# Greasy Patches Among Charges: A Nanobody Against Holo-ACP Synthase

Some protein surfaces offer a binder one clear foothold. This one mixes its signals. Short greasy stretches of leucine, alanine and proline sit among acidic and basic side chains, often within a residue or two of each other. A binder has to cover the greasy parts with side chains of the right size while giving each nearby charge a partner it can accept.

The target is holo-[acyl-carrier-protein] synthase from Aeromicrobium, an enzyme that attaches the phosphopantetheine arm to acyl carrier protein. The binder is a nanobody, a single antibody domain that makes contact mainly through three loops, CDR1, CDR2 and CDR3. Every structure and every outcome described here comes from a prediction model; nothing has been tested in the laboratory.

Target sequence: MTPGVACGVDIVSVDRIRAAVERSGPRFLEKYWTQDELAYCAGRPERLAARWAAKEAAMKVLEGGFDRFDPLSIEVRRDAGGVPRLELAADAADHAREVGLASWSLSLSHEREHAVAMVTALRWPTSS

Starting nanobody: QVQLQESGGGLVQAGGSLRLSCAASGRTESVTSMGWFRKAPGKEREFVAAILLKNEVTYYADSVKGRFAFSRDNAKNTVYLQMNSLKPEDTAVYYCVAFARRRRRRSHRDEALYWGQGTQVTVSS

Structure prediction before any mutation:
């Protein structure tokens, strides 16, 4: 049985994220990033933007958006080697399991003005 | 259910310094971050700075970065904003805010943003 590959990509303006933080402050920060993500980002809007892009890219793989999935249920973690990994929880994890998405991979990049994230997953046939 | 008391505002000459403080009381165990907004006449309210209470990571607006600094006194549930190199454009009412996230049985969306009454900062000349 050969699974298909699902992918999503998103590019985010760093200035747009900075402006949203400057408009809404703590409410915006805590709505879209977990405490661990906020700690890693350490006040750097390019890191916030990269994680926003990662969540958006993951949403494209899940075929939904922030209106369907809680942004906090899609978390960028770092493994022991410092490599970013996606971790799904709650509604996002449940949906991924339901539609056969597994083996998630994430790559992030950013520069002064933009951040980009690419997310891939294997889509296994479901038994229905 | 969270009360915020600001202090430390006043009149200062350009280039001067002030230290704002904000003491939180009430049900503070649900507060995850605190911060400051400011409102100047004729301008929209704008974010100044925030601190995550768990790990003390700070976020600053670009207009104040490098001039303003947070600190915290855990024993007093108080955050401070040290404002250095003040400019006339920093003149505003400064509001302390606290963000609380209380877990509901089925949701993390029991959130509230609490506001202090504001303290005037005026930077002359």
């Amino acid at each position: 049985m050969t699974p298909g590959v699902a992918c999503g990509v998103d590019i985010v303006s760093v200035d747009r994220i900075r402006a949203a933080v400057e408009r809404s402050g703590p409410r915006f920060l805590e709505k879209y990033w977990t405490q661990d993500e906020l700690a890693y980002c350490a006040g750097r809007p390019e890191r916030l933007a990269a994680r926003w892009a990662a969540k958006e890219a993951a949403m494209k793989v899940l075929e939904g958006g922030f209106d369907r999935f809680d942004p906090l249920s899609i978390e960028v973690r770092r493994d022991a080697g410092g490599v970013p990994r996606l971790e799904l929880a709650a509604d996002a994890a449940d949906h991924a399991r339901e539609v056969g998405l597994a083996s998630w991979s994430l790559s992030l990049s950013h520069e002064r003005e933009h951040a980009v994230a690419m997310v891939t997953a294997l889509r296994w046939p479901t038994s229905s | 259910q969270v009360q915020l008391q600001e202090s430390g505002g006043g009149l200062v000459q350009a280039g001067g310094s002030l230290r704002l403080s904000c003491a939180a009381s009430g049900r503070t165990e649900s507060v995850t971050s605190m911060g400051w907004f400011r409102k100047a006449p004729g301008k929209e309210r704008e974010f100044v700075a925030a601190i995550l209470l768990k790990n003390e990571v700070t976020y600053y607006a670009d207009s104040v970065k490098g001039r303003f600094a947070f600190s915290r006194d855990n024993a007093k549930n108080t955050v401070y904003l040290q404002m250095n190199s003040l400019k006339p454009e920093d003149t505003a009412v400064y509001y302390c805010v606290a963000f609380a996230r209380r877990r509901r049985r089925r949701s993390h969306r029991d959130e509230a943003l609490y506001w202090g009454q504001g303290t005037q900062v005026t930077v002359s000349s």

Residues are numbered straight along each chain, not by an antibody scheme. In the starting model, CDR2 lies over the target's Leu29, Leu38, Ala39 and Ala42, while CDR3 runs along Pro26, Arg27 and Glu30. Each mutant below is compared with the reference, the best design so far.

## The CDR2 surface around Tyr59

The first mutant is Leu52Glu + Tyr59His + Leu113Met. It is predicted to bind far more weakly than the reference, which stays in place. In the reference, the binder's Leu52 rests against the target's Leu38. Tyr59 covers Leu29, Gly43 and Leu48 and hydrogen-bonds to the backbone of Leu38, while Leu113 only grazes Arg27. The model finds no dependable placement for the mutant, so its new contacts can't be read. A plausible factor is the charge that Leu52Glu brings to a greasy spot, but the three mutations are not separated.

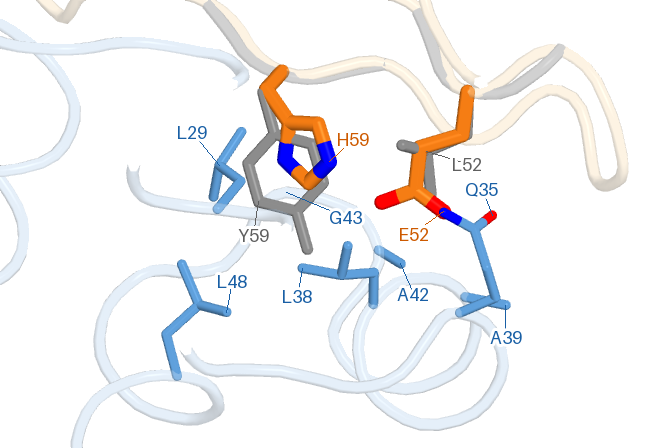
Tyr59His and Leu52Glu laid onto the reference pose, with old side chains in gray, new ones in orange and the target's Leu29, Gln35, Leu38, Ala39, Ala42, Gly43 and Leu48 in blue. Throughout, dashed lines are the polar contacts of just the one model drawn; only those that persist from model to model count as bonds in the text.

Next comes Tyr59Leu + Arg101His + Glu111Asp. This mutant also ranks far lower, and the reference is unchanged. Tyr59 does the work just described. Arg101, in CDR3, lies along the target's Glu30 and hydrogen-bonds to its backbone, and Glu111 has no steady partner. Again the model gives no reliable pose. Leucine can't make the hydrogen bond of the tyrosine side chain, which may contribute, though the other two mutations could matter as well.

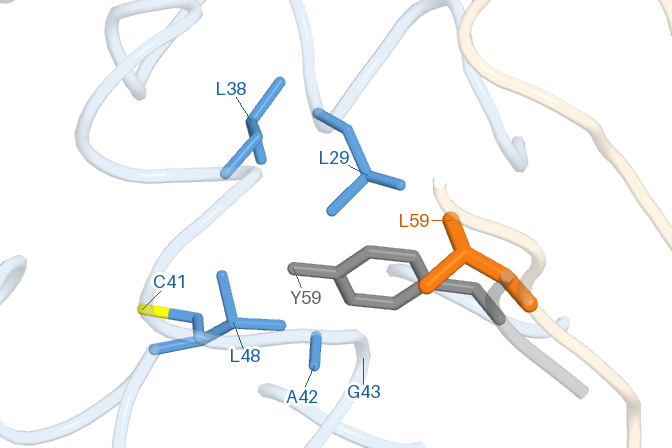
Tyr59Leu beside the target's Leu29, Leu38, Cys41, Ala42, Gly43 and Leu48.

## Where CDR2 and CDR3 meet the helix

The next mutant, Asn55Thr + Arg101Lys + Ala112His, is predicted to bind about as well as the reference, so it isn't carried forward. Asn55 merely brushes the target's Gln35 and Ala39, while Thr55 settles against Ala39. Lys101 keeps arginine's contact and backbone hydrogen bond at Glu30 and adds a salt bridge to it. His112 makes only a glancing contact with Arg27, where Ala112 had no steady one. Swapping one positive side chain for another probably preserves most of what position 101 offers.

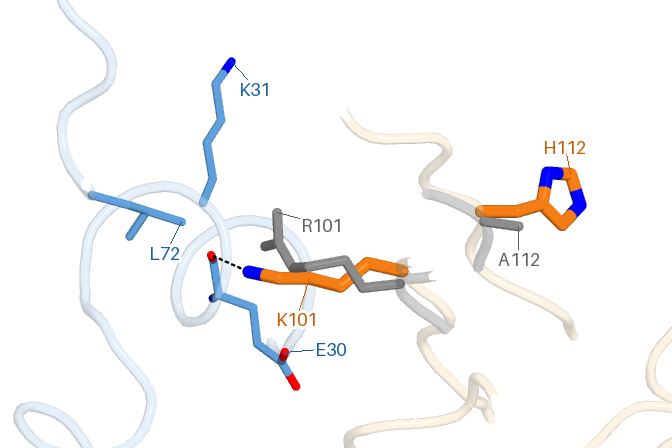
Arg101Lys and Ala112His near the target's Glu30, Lys31 and Leu72.

Leu52Phe + Arg101Phe puts an aromatic ring at both positions. The modelled interaction gets stronger, and this mutant becomes the reference. Where Leu52 touched only Leu38, Phe52 reaches Pro26, Leu29, Glu30 and Leu38. Phe101 gives up arginine's hydrogen bond to the Glu30 backbone but lies against Glu30, Lys31 and Leu72. Nearby, the binder's Lys54 now rests on Gln35, and Tyr59 gains contact with Leu38 and Ala42, while Ala61 loses Glu22. The larger nonpolar surface is a likely reason for the gain, but the two mutations can't be credited separately.

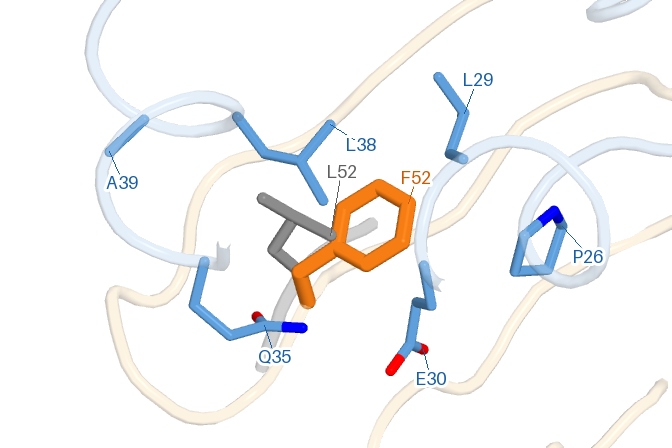
Leu52Phe beside the target's Pro26, Leu29, Glu30, Gln35, Leu38 and Ala39.

## The base and tip of CDR2

Ala50Pro is a single mutation at the base of CDR2. It is predicted to impair binding severely, and the reference stays. Ala50 sits against the target's Pro26, a contact that Pro50 doesn't keep. The effect spreads: Phe52 also loses Pro26, and Tyr59 loses both Leu29 and its hydrogen bond to the Leu38 backbone. Proline restricts the backbone, so it may disturb how the whole loop is presented.

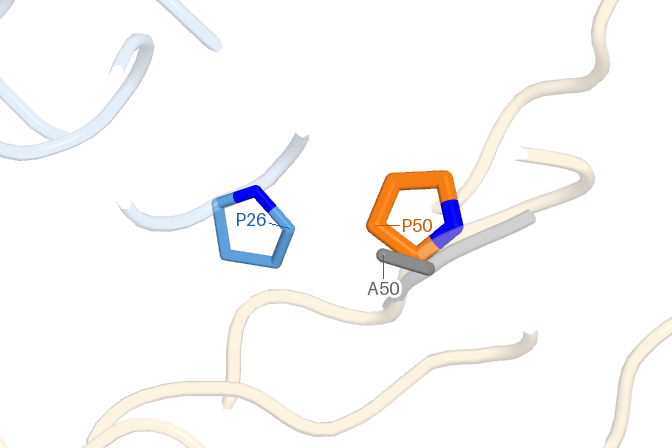
Ala50Pro beside the target's Pro26.

The mutant Lys54Trp + Phe101Asp changes the tip of CDR2 and the middle of CDR3. It is expected to hurt binding badly, leaving the reference as it was. Lys54 lies along Gln35, and Phe101 covers Glu30, Lys31 and Leu72. The model no longer settles on a trustworthy pose. Aspartate replaces a greasy ring with a negative charge close to Glu30, a reasonable suspect, though the tryptophan may share the blame.

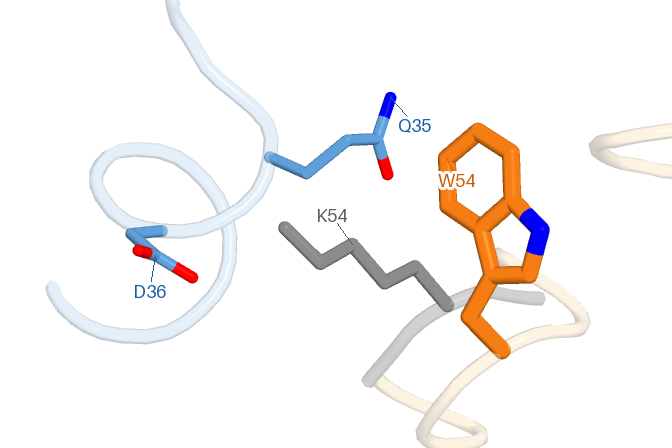
Lys54Trp laid onto the reference pose, near the target's Gln35 and Asp36.

## The charged stretch of CDR3

Arg109His is a single mutation, and it is predicted to improve binding. The mutant becomes the new reference. Arg109 lies against the target's Lys31, putting two positively charged side chains side by side. His109 instead hydrogen-bonds to Asp70. Leaving a like charge for an acidic partner probably helps.

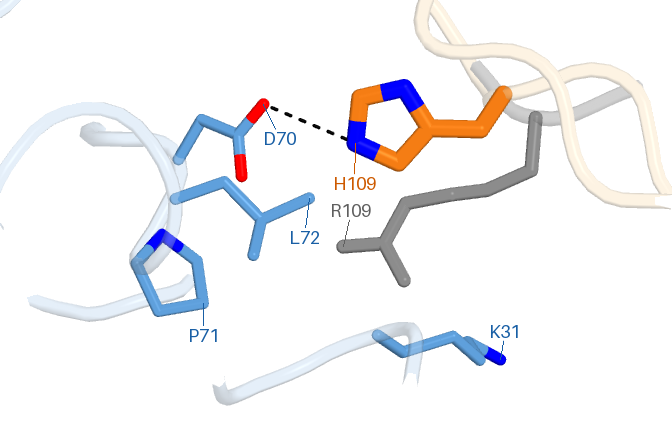
Arg109His near the target's Lys31, Asp70, Pro71 and Leu72.

In Phe99Ser + Phe101Asn, both CDR3 rings give way to small polar side chains. The modelled interaction becomes far weaker, and the reference holds. Phe99 covers Pro26, Arg27 and Glu30, whereas Ser99 offers only a hydrogen bond to Glu30. Asn101 has no steady contact in place of Phe101's cover over Glu30, Lys31 and Leu72. Arg103 also loses its salt bridge to Asp70 and its contacts with Leu72, and Glu111 ends up close to the like-charged Glu30. A new backbone hydrogen bond from Asp62 to Glu22 doesn't make up for this. The loss of nonpolar cover fits the result, though the pair can't be split.

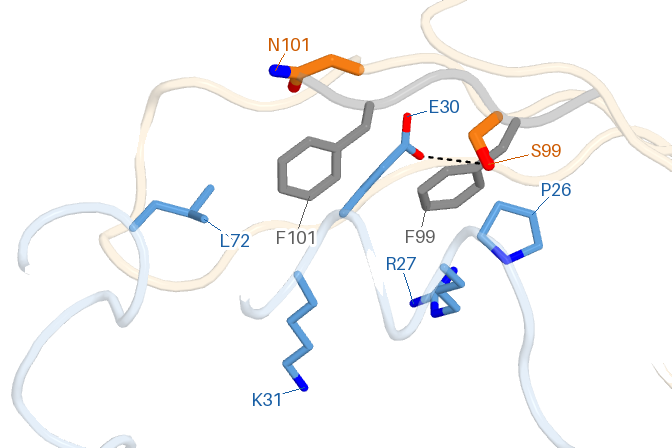
Phe99Ser and Phe101Asn near the target's Pro26, Arg27, Glu30, Lys31 and Leu72.

Thr58Ile + Phe99Tyr + Leu113Glu combines one CDR2 mutation with two in CDR3. This mutant is predicted to bind more tightly and becomes the reference. Position 58 has no steady target contact before or after. Tyr99 keeps the cover that Phe99 gives Pro26, Arg27 and Glu30. Leu113 only skims Arg27, but Glu113 forms a salt bridge with it, and the binder's Ser33 now touches Pro26. The new pairing of opposite charges is the clearest change in contacts, yet the gain belongs to the three mutations together.

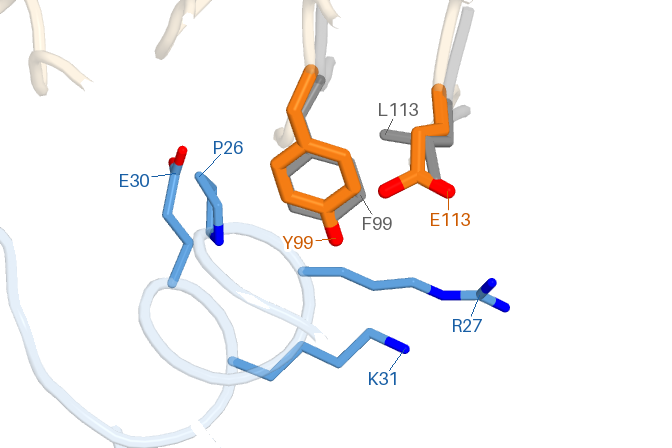
Phe99Tyr and Leu113Glu near the target's Pro26, Arg27, Glu30 and Lys31.

## Tyr59, Asn55 and the CDR1 edge

Tyr59Leu + Tyr99His returns to two aromatic positions. It ranks lower, and the reference remains. Tyr59 now covers Leu29, Leu38, Ala42 and Gly43 and hydrogen-bonds to the backbones of Leu38 and Gly43; Leu59 keeps only Gly43. His99 loses Pro26 but stays on Arg27 and Glu30, with a new hydrogen bond to Glu30. Around them, Asn55 trades its hydrogen bond with Asp36 for another with Gln35, Lys54 leaves Gln35, and Glu113 lies closer along Arg27. Less aromatic cover and fewer hydrogen bonds at position 59 may explain much of the drop.

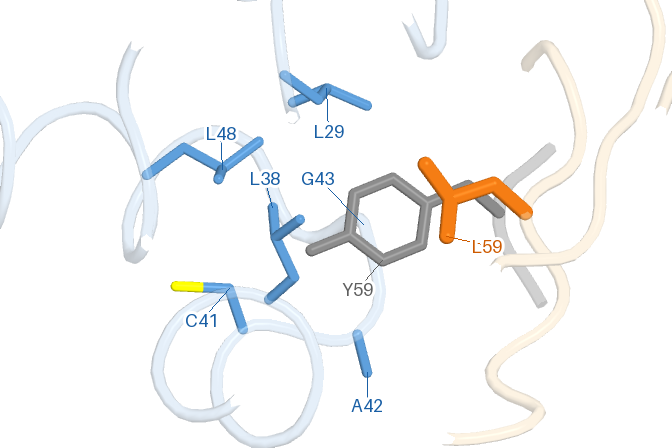
Tyr59Leu beside the target's Leu29, Leu38, Cys41, Ala42, Gly43 and Leu48.

Thr32Pro + Phe101Pro places a proline in both CDR1 and CDR3. Binding is predicted to be much weaker, so the reference stands. Thr32 hydrogen-bonds to Glu30, while Pro32 only rests against it. Pro101 loses all of Phe101's steady contacts. Ser33 comes away from Pro26, Tyr99 from Glu30, and Arg103 loses its salt bridge to Asp70. Glu111 again sits near Glu30, and Asp62 gains a backbone hydrogen bond to Glu22. Proline's rigidity may disturb both loops, but the model doesn't show which mutation matters more.

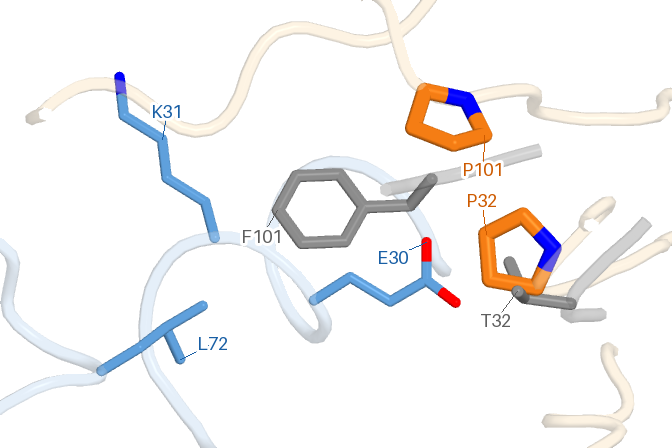
Phe101Pro and Thr32Pro near the target's Glu30, Lys31 and Leu72.

Asn55His, alone at the tip of CDR2, makes almost no difference to predicted binding, and the reference is kept. Asn55 hydrogen-bonds to Asp36 and to the backbone of Gln35 while touching Ala39. His55 keeps the Asp36 bond and the Ala39 contact, exchanging the backbone bond for contact with the Gln35 side chain. These changes probably offset one another.

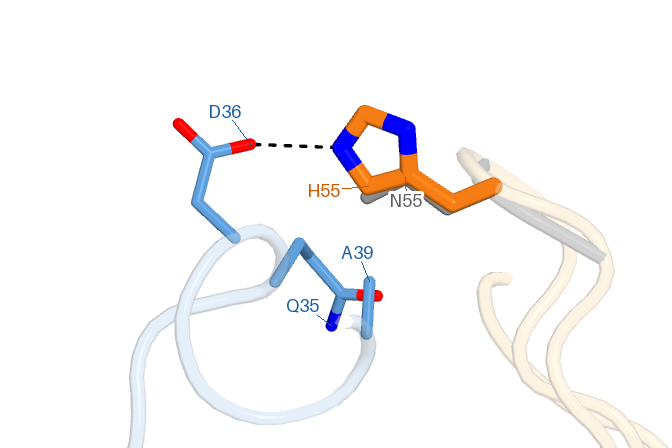
Asn55His near the target's Gln35, Asp36 and Ala39.

## Nonpolar cover and the polar tip

Val57Asn + Phe101Asp swaps two nonpolar side chains for polar or charged ones. The mutant ranks far lower, and the reference is unchanged. Val57 rests on Ala39 and Ala42, and Phe101 on Glu30, Lys31 and Leu72. No dependable pose emerges for the mutant. Lost nonpolar cover is a fair inference, but the shares of the two mutations remain unknown.

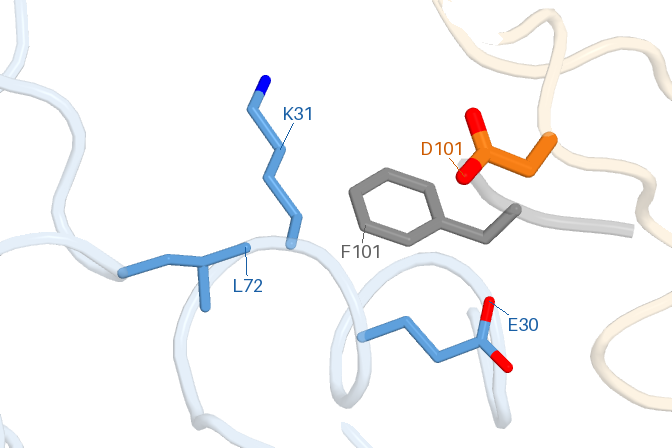
Phe101Asp near the target's Glu30, Lys31 and Leu72.

In Asn55Tyr + Tyr59Leu, a ring appears at position 55 as one leaves position 59. The modelled interaction gets weaker, and the reference stays. Tyr55 lies over Gln35, Asp36 and Ala39 and keeps a hydrogen bond to Asp36, but loses the one to the Gln35 backbone. Leu59 again holds only Gly43. Extra contact at the tip doesn't seem to replace what Tyr59 provides.

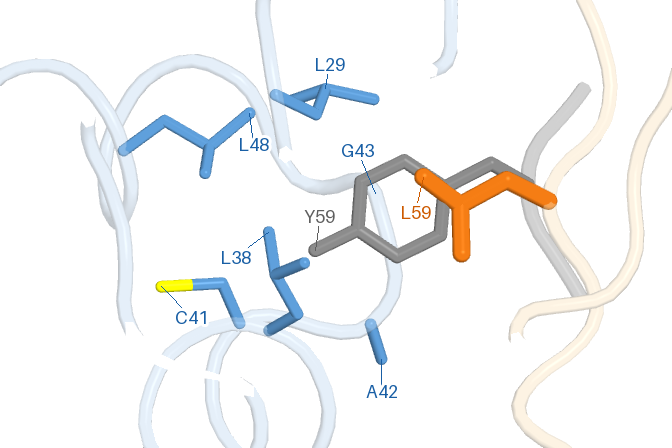
Tyr59Leu beside the target's Leu29, Leu38, Cys41, Ala42, Gly43 and Leu48.

Thr32Arg + Lys54Ser + Asn55Gln alters CDR1 and the CDR2 tip. It is predicted to bind far more weakly, and the reference keeps its place. Arg32 loses threonine's hydrogen bond and hardly meets Glu30. Ser54 exchanges lysine's contact with Gln35 for a hydrogen bond, and Gln55 keeps Asp36 and Ala39 but not the Gln35 backbone bond. Ser33 loses Pro26, and Phe101 loses Lys31 and Leu72, despite a new backbone hydrogen bond from Asp62 to Glu22. The wider loss of contact fits the drop, but its origin among the three mutations isn't clear.

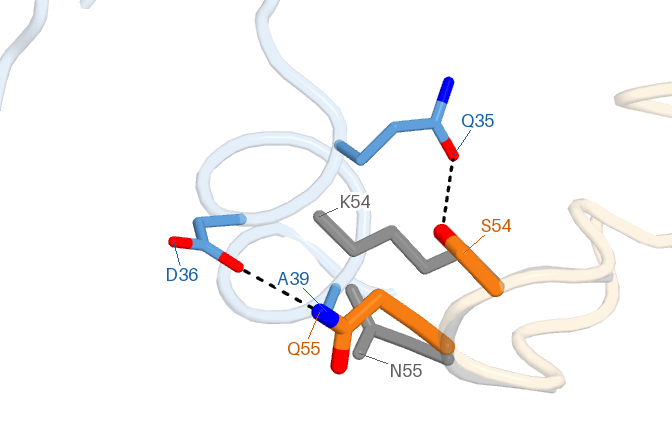
Asn55Gln and Lys54Ser near the target's Gln35, Asp36 and Ala39.

The best design overall is therefore the mutant that introduced Thr58Ile + Phe99Tyr + Leu113Glu, which also carries Leu52Phe, Arg101Phe and Arg109His. It is predicted to bind far more tightly than the starting nanobody.

Final nanobody: QVQLQESGGGLVQAGGSLRLSCAASGRTESVTSMGWFRKAPGKEREFVAAIFLKNEVIYYADSVKGRFAFSRDNAKNTVYLQMNSLKPEDTAVYYCVAYAFRRRRRSHHDEAEYWGQGTQVTVSS

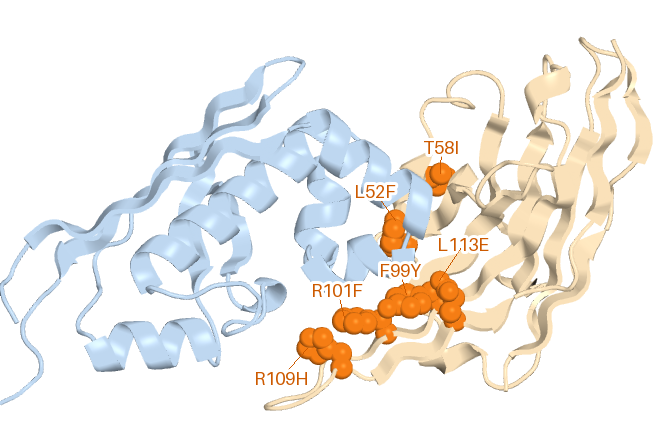
The final complex, with the target in pale blue, the nanobody in pale orange and the side chains that differ from the start as orange spheres.

## What this target wants from a binder

The predictions favor broad nonpolar cover where CDR2 and CDR3 meet the target. Phenylalanine at 52 and 101 arrives with a gain, and an aromatic residue at 99 keeps Pro26, Arg27 and Glu30 covered. At 101, lysine in place of the original arginine made little difference, while histidine, aspartate, asparagine and proline all appear in weaker combinations. Tyrosine suits position 59, since it joins ring contact to backbone hydrogen bonds; every mutant that replaces it does worse, though always alongside other mutations.

Charges need matching. Histidine at 109, tested alone, favors Asp70 over crowding Lys31, and glutamate at 113 pairs with Arg27, though its own share of the gain is unproven. Position 55 is more forgiving: asparagine works, and histidine does about as well.

The clearest thing to avoid is proline at 50, which is harmful on its own in the model; small alanine fits there. The predictions also advise caution about replacing Thr32, Lys54 or Val57, although the mutants that did so changed other positions too.